The binder, a nanobody, covers a mostly helical surface of a spore coat protein from Eubacteriales. On this surface, leucines and aromatic rings lie among lysines, asparagines and acidic side chains.

Target sequence: MQQMQQNNQPIQQGQAMLTSKNLTILEDMLNYESLNYKKLDMYAQNCNDPQLKDICNKAAQLHKQHFNMLFNYLNSHNKPAQQQ

Starting nanobody: QVKLQQSGGGLVQPGGSLRLSCAASESISGFYIMGWYRQAPGNQRELVATITSSGRTDYADSVKGRFTISRDNAKNTVYLQMNNLEPGDTAVYYCNLEVFESSGSVYDYWGQGTQVTVSS

Predicted complex (target, then binder):
Amino acid sequence: MQQMQQNNQPIQQGQAMLTSKNLTILEDMLNYESLNYKKLDMYAQNCNDPQLKDICNKAAQLHKQHFNMLFNYLNSHNKPAQQQ
Amino acid sequence: QVKLQQSGGGLVQPGGSLRLSCAASESISGFYIMGWYRQAPGNQRELVATITSSGRTDYADSVKGRFTISRDNAKNTVYLQMNNLEPGDTAVYYCNLEVFESSGSVYDYWGQGTQVTVSS
């Protein structure tokens, strides 16, 4: 008996392993969001118009948030598996 | 604390080639993007080439087909092979590493800079 004694048995989430196809899609999305974050950060640094600079910074933060959502999903489903 | 050590660079004639290297002081786990920016005197900094921890590459339009970024994980090193160099490629090239943590933090590390001069 190796469960916690507080009896929180329904630990049921994010334990499924990713298939190789789904992992490929997820990695492509992670690459997309991280790259766009990086590009928009550069655009903001190079922009002279304060309003456009602010838009670029906000857009960059949205890509960072999307990256974090995808990364957390990966980590909650990333158990070692024998995949092709 | 990750440190980036750059090497390579120098003076080359138009049409020539150079290879830049950027070695990280330790292996980087997790998701990251590594690559180069460049900046010529009087100009804004430009993103040149990147490679992610999963191996995906991206290039500025001005260097596509001439530059190739690659990675040697055993040496914690990325390389930028620059072929068919043009005077417009003259700049200081800075290696950059961005590490993405699951906490949501992103950490930036910068190399010291390497001069590339393309001159006839």

All structures here are models, and every outcome is a prediction drawn from them, not a measurement. Numbering runs sequentially along each chain, without an antibody scheme. Each step makes one replacement in the template, meaning the best nanobody so far, and is compared with it.

## Step 1: position 105

With aspartate in place of Ser105, the design ranks about level with the template, which is kept. Neither side chain at this CDR3 position touches the target consistently, so the added charge has no evident partner.

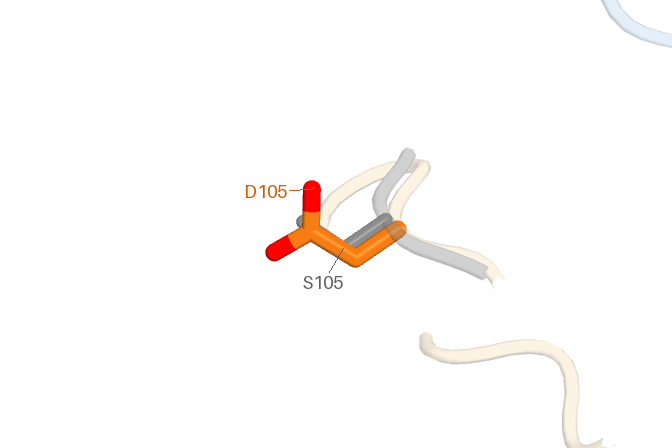
Aspartate in place of Ser105, with no target residue near enough to draw; close-ups show old side chains in gray, new ones in orange and target residues in blue. Dashes in these pictures mark polar contacts in a single prediction; the text goes by what most predictions agree on, which may be fewer bonds.

## Step 2: position 58

Serine in place of Asp58 ranks lower and is dropped. In CDR2, the aspartate rests against target Leu35 and forms a salt bridge with target Lys39. The variant cannot be placed reliably, but a short, neutral serine would presumably forfeit that charge pairing.

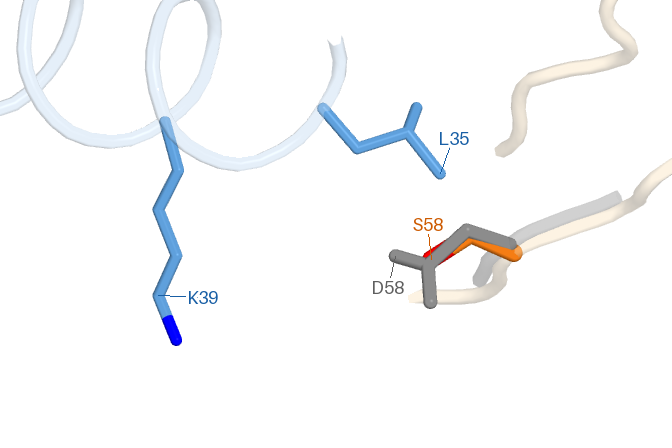
Serine in place of Asp58, with target Leu35 and Lys39.

## Step 3: position 100

The calculation disfavors tyrosine in place of Phe100, so the template stands. This CDR3 ring lies against the target's Ser34, Tyr37 and Phe67. Tyrosine adds only a hydroxyl, yet its modelled binding position is uncertain, leaving no contacts to explain the loss.

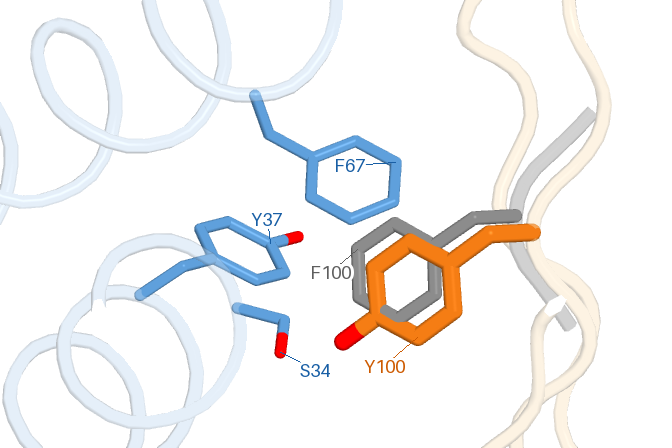
Tyrosine in place of Phe100, with target Ser34, Tyr37 and Phe67.

## Step 4: position 31

Serine in place of Phe31 ranks far worse and is discarded. The CDR1 phenylalanine covers a largely nonpolar patch formed by target Leu30, Asn31, Ser34, Phe67 and Phe71. No dependable arrangement emerges for the variant, but serine is probably too small and polar to cover that patch.

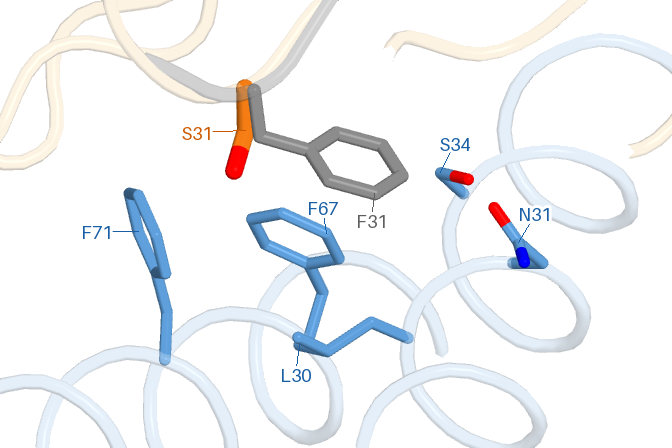
Serine in place of Phe31, laid onto the earlier design's pose, with target Leu30, Asn31, Ser34, Phe67 and Phe71.

## Step 5: position 96

Putting tyrosine in place of Asn96 sends the design far lower, and asparagine stays. This CDR3 residue hydrogen-bonds to target Lys38. A bulky ring may break that bond and crowd the lysine, although the modelled complex is too uncertain to show it.

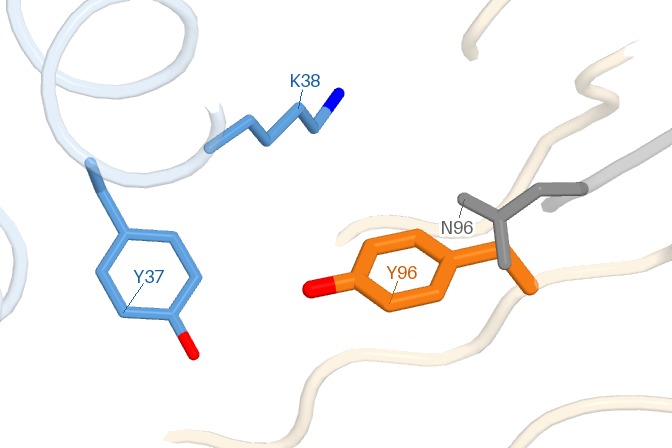
Tyrosine in place of Asn96, with target Tyr37 and Lys38.

## Step 6: position 50

Leucine in place of Thr50 ranks far higher and becomes the template. Threonine, in CDR2, touches target Lys38; leucine keeps that contact and reaches target Leu35 too. Burying a nonpolar side chain between a leucine and the hydrocarbon stem of a lysine plausibly explains the gain.

The neighbors adjust as well. Binder Thr52 and Arg56 now meet target Leu35, and binder Ser54 meets target Glu27. Meanwhile, the binder's own Tyr37 leaves target Lys38, and binder Phe100 draws away from target Ser34 and Tyr37.

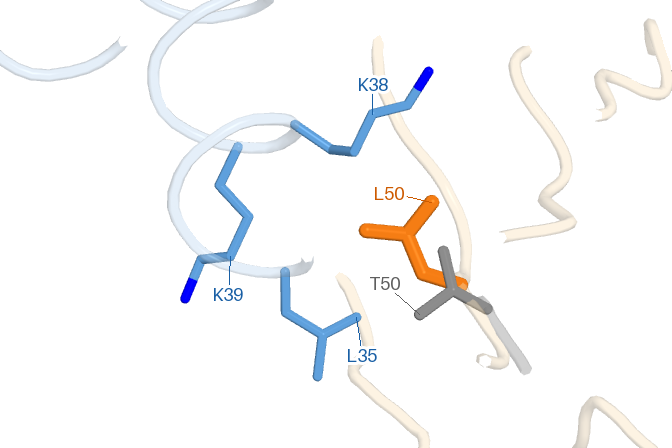
Leucine in place of Thr50, with target Leu35, Lys38 and Lys39.

## Step 7: position 54

The calculation favors leucine in place of Ser54, and it is carried forward. The CDR2 serine touches target Glu27 and hydrogen-bonds to target Asn31. Leucine gives up the bond and lies against both residues, while binder Thr52 loses its packing against that asparagine. Broader coverage seems to outweigh these losses: even polar side chains offer carbon atoms to pack against.

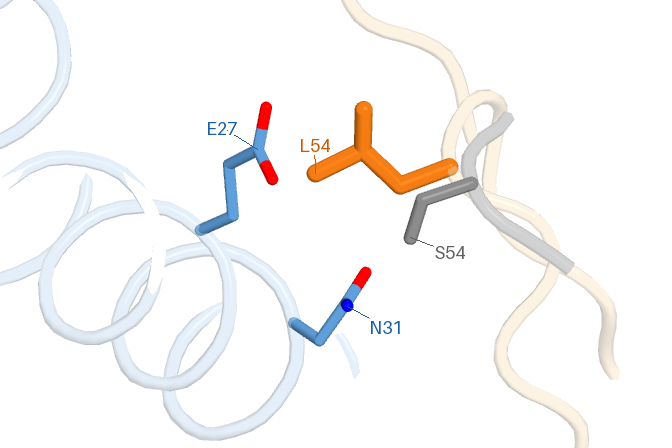
Leucine in place of Ser54, with target Glu27 and Asn31.

## Step 8: position 98

With isoleucine in place of Glu98, the design ranks worse and is set aside. The CDR3 glutamate touches and hydrogen-bonds to target Tyr37 and forms a salt bridge with target Lys38. Isoleucine contacts both but can bond with neither, which may leave the lysine's charged tip poorly satisfied.

Elsewhere, binder Ile33 shifts from target Lys38 to Leu35, binder Phe100 shifts from target Phe71 to Ser34, and binder Val106 gains contact with target Lys64.

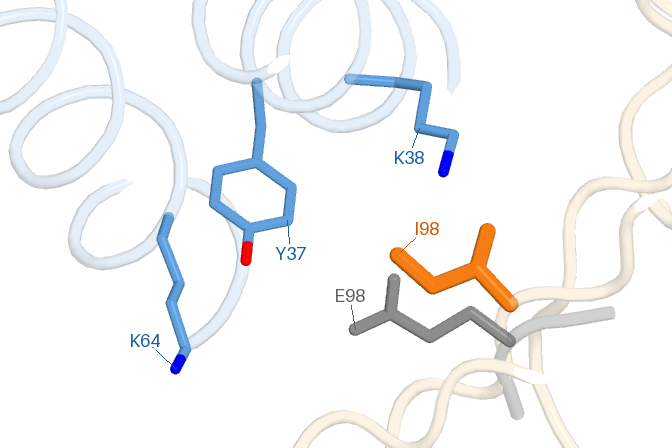
Isoleucine in place of Glu98, with target Tyr37, Lys38 and Lys64.

## Step 9: position 102

Valine in place of Ser102 leaves the ranking essentially unchanged and is not adopted. The CDR3 serine only grazes target Phe71 and Asn75. Valine settles against the asparagine, a contact that appears to add little.

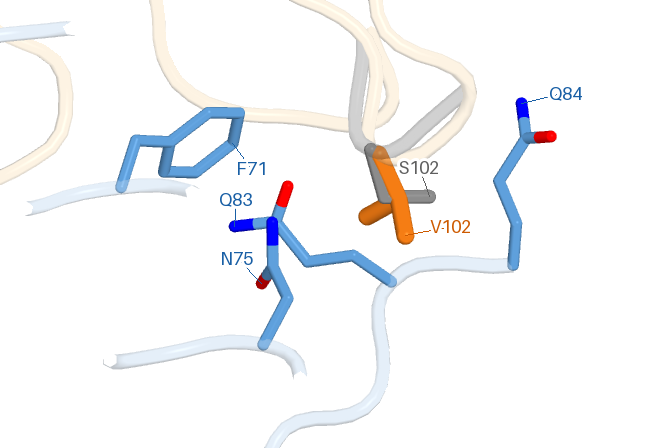
Valine in place of Ser102, with target Phe71, Asn75, Gln83 and Gln84.

## Step 10: position 100

On the current template, tyrosine in place of Phe100 ranks lower, so phenylalanine remains. Both rings contact target Phe67 and Phe71, but tyrosine loses target Tyr37. Binder Glu98 also loses its hydrogen bond and packing with that residue, suggesting that the hydroxyl unsettles the local fit.

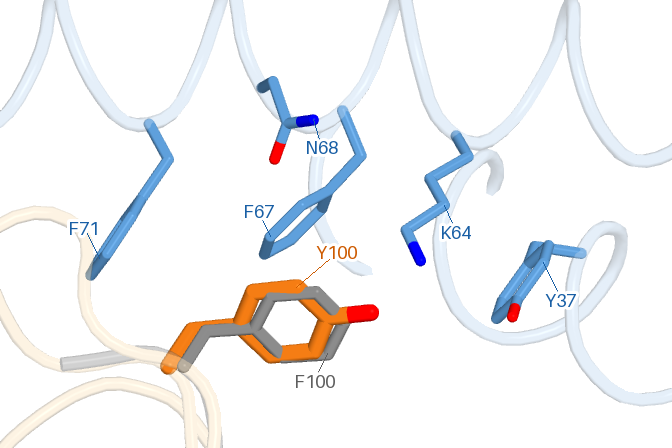
Tyrosine in place of Phe100, with target Tyr37, Lys64, Phe67, Asn68 and Phe71.

## Step 11: position 98

Serine in place of Glu98 ranks better, giving a new template. Glutamate's links to target Tyr37 and its salt bridge disappear, but serine touches target Lys38 and hydrogen-bonds to it. The backbone of binder Ser102 also gains a hydrogen bond to target Asn72.

Binder Ile33 and Phe100 shift just as they do with isoleucine here, so those movements cannot account for the opposite outcomes. The likelier lesson is that this position suits a small polar partner for the lysine, and needs no charge.

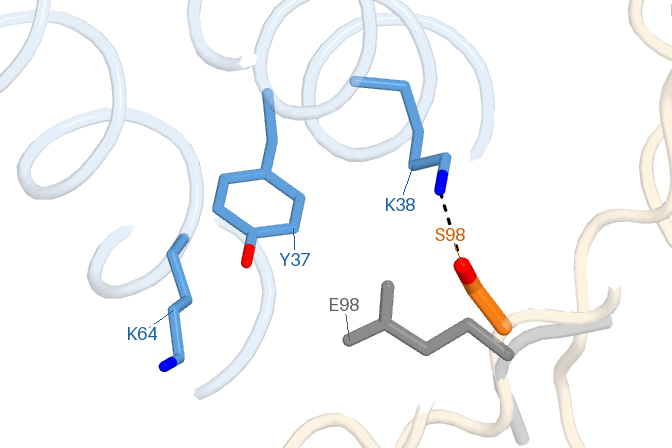
Serine in place of Glu98, with target Tyr37, Lys38 and Lys64.

## Step 12: position 101

Tyrosine in place of Glu101 ranks much the same, and the template is retained. This CDR3 glutamate hydrogen-bonds to target Asn68 through its backbone, whereas tyrosine merely brushes target Asn68 and Phe71. Neither side chain seems to contribute much.

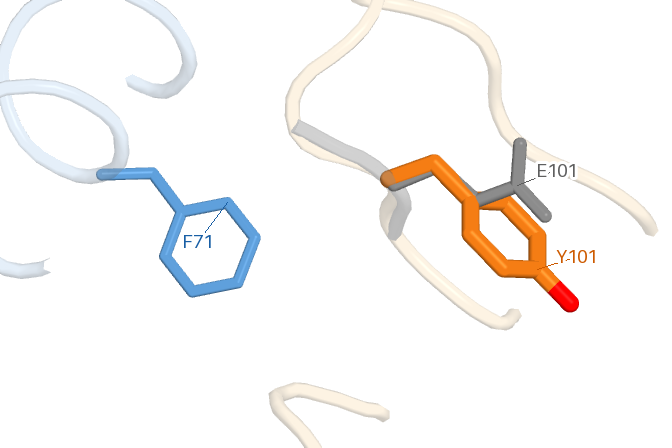
Tyrosine in place of Glu101, with target Phe71.

## Step 13: position 100

Tried alongside binder Ser98, tyrosine in place of Phe100 is again disfavored and left out. Both rings touch target Ser34, Tyr37 and Phe67, so their own contacts do not explain the difference.

Nearby, binder Ile33 moves from target Leu35 back to Lys38, binder Ser98 loses packing with that lysine, and binder Ser102 loses its backbone bond to target Asn72. Across all the templates tested, the hydroxyl appears hard to accommodate.

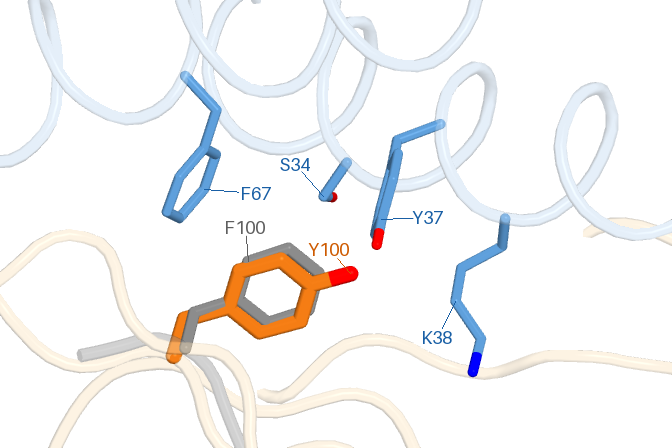
Tyrosine in place of Phe100, with target Ser34, Tyr37, Lys38 and Phe67.

## Step 14: position 31

Serine in place of Phe31 ranks lower on this template too, and is not kept. It still reaches target Phe67 and Phe71 but loses the ring's contacts with target Leu30 and Ser34. Binder Ile33 picks up target Lys38, apparently too little to compensate for the uncovered surface.

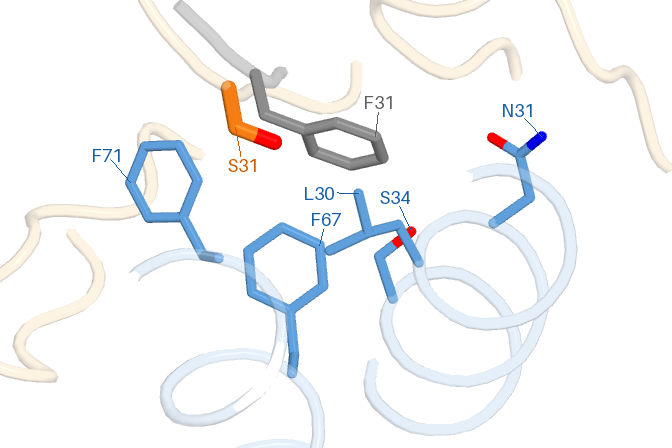
Serine in place of Phe31, with target Leu30, Asn31, Ser34, Phe67 and Phe71.

## Step 15: position 56

With glutamine in place of Arg56, the ranking holds about steady and the template stays. Both side chains extend from CDR2 along target Asn31 and Leu35, but only arginine forms a salt bridge with target Asp28. That bridge seems dispensable, perhaps because water competes for the charges.

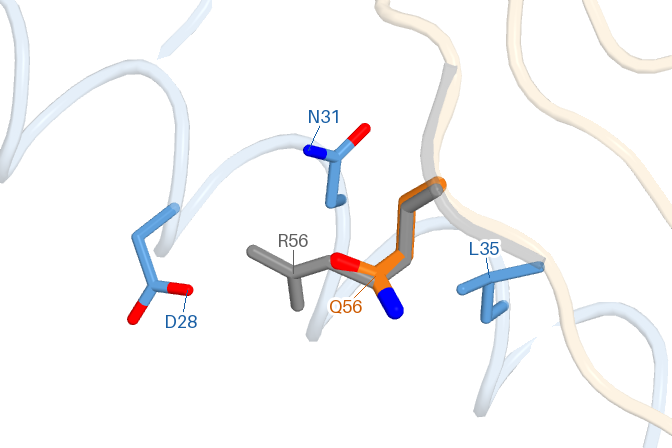
Glutamine in place of Arg56, with target Asp28, Asn31 and Leu35.

## Step 16: position 102

Arginine in place of Ser102 ranks neither appreciably higher nor lower, so serine stays. Arginine preserves the backbone hydrogen bonds to target Asn68 and Asn72, bonds further to Asn72, and lies against target Phe71 and Asn75. The cost of immobilizing a long, flexible side chain may cancel these additions.

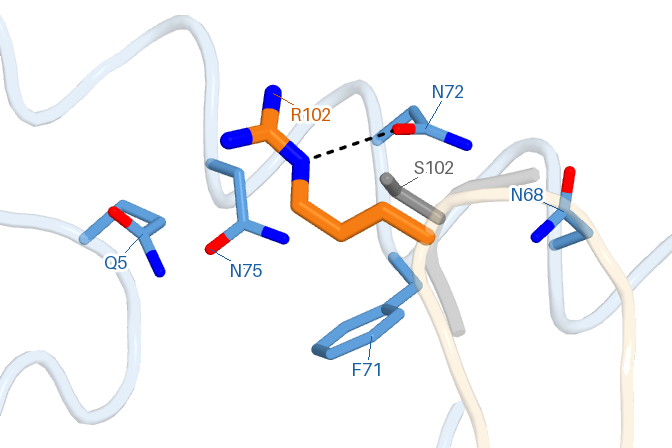
Arginine in place of Ser102, with target Gln5, Asn68, Phe71, Asn72 and Asn75.

## What the target asks of a binder

The best design overall is the template from step 11, carrying Leu50, Leu54 and Ser98. It ranks far higher than the starting nanobody, and its interface is predicted with confidence.

Final nanobody: QVKLQQSGGGLVQPGGSLRLSCAASESISGFYIMGWYRQAPGNQRELVALITSLGRTDYADSVKGRFTISRDNAKNTVYLQMNNLEPGDTAVYYCNLSVFESSGSVYDYWGQGTQVTVSS

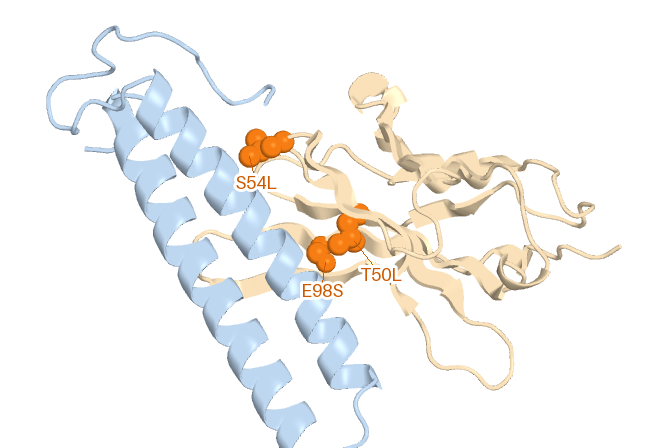
The final complex, with the target in pale blue, the binder in pale orange and side chains that differ from the start as orange spheres.

The predictions favor phenylalanine at binder positions 31 and 100, covering the patch around target Leu30, Ser34, Tyr37, Phe67 and Phe71. They favor leucine at position 50, against target Leu35 and Lys38, and at position 54, against target Glu27 and Asn31. For the charged tips of the target's lysines, they favor compact polar partners: binder Asn96 and Ser98 for Lys38, and binder Asp58 for Lys39.

The replacements tested at binder positions 56, 101, 102 and 105 make little predicted difference. Those to avoid, by the calculation, are serine at 31 or 58, tyrosine at 96 or 100, and isoleucine at 98.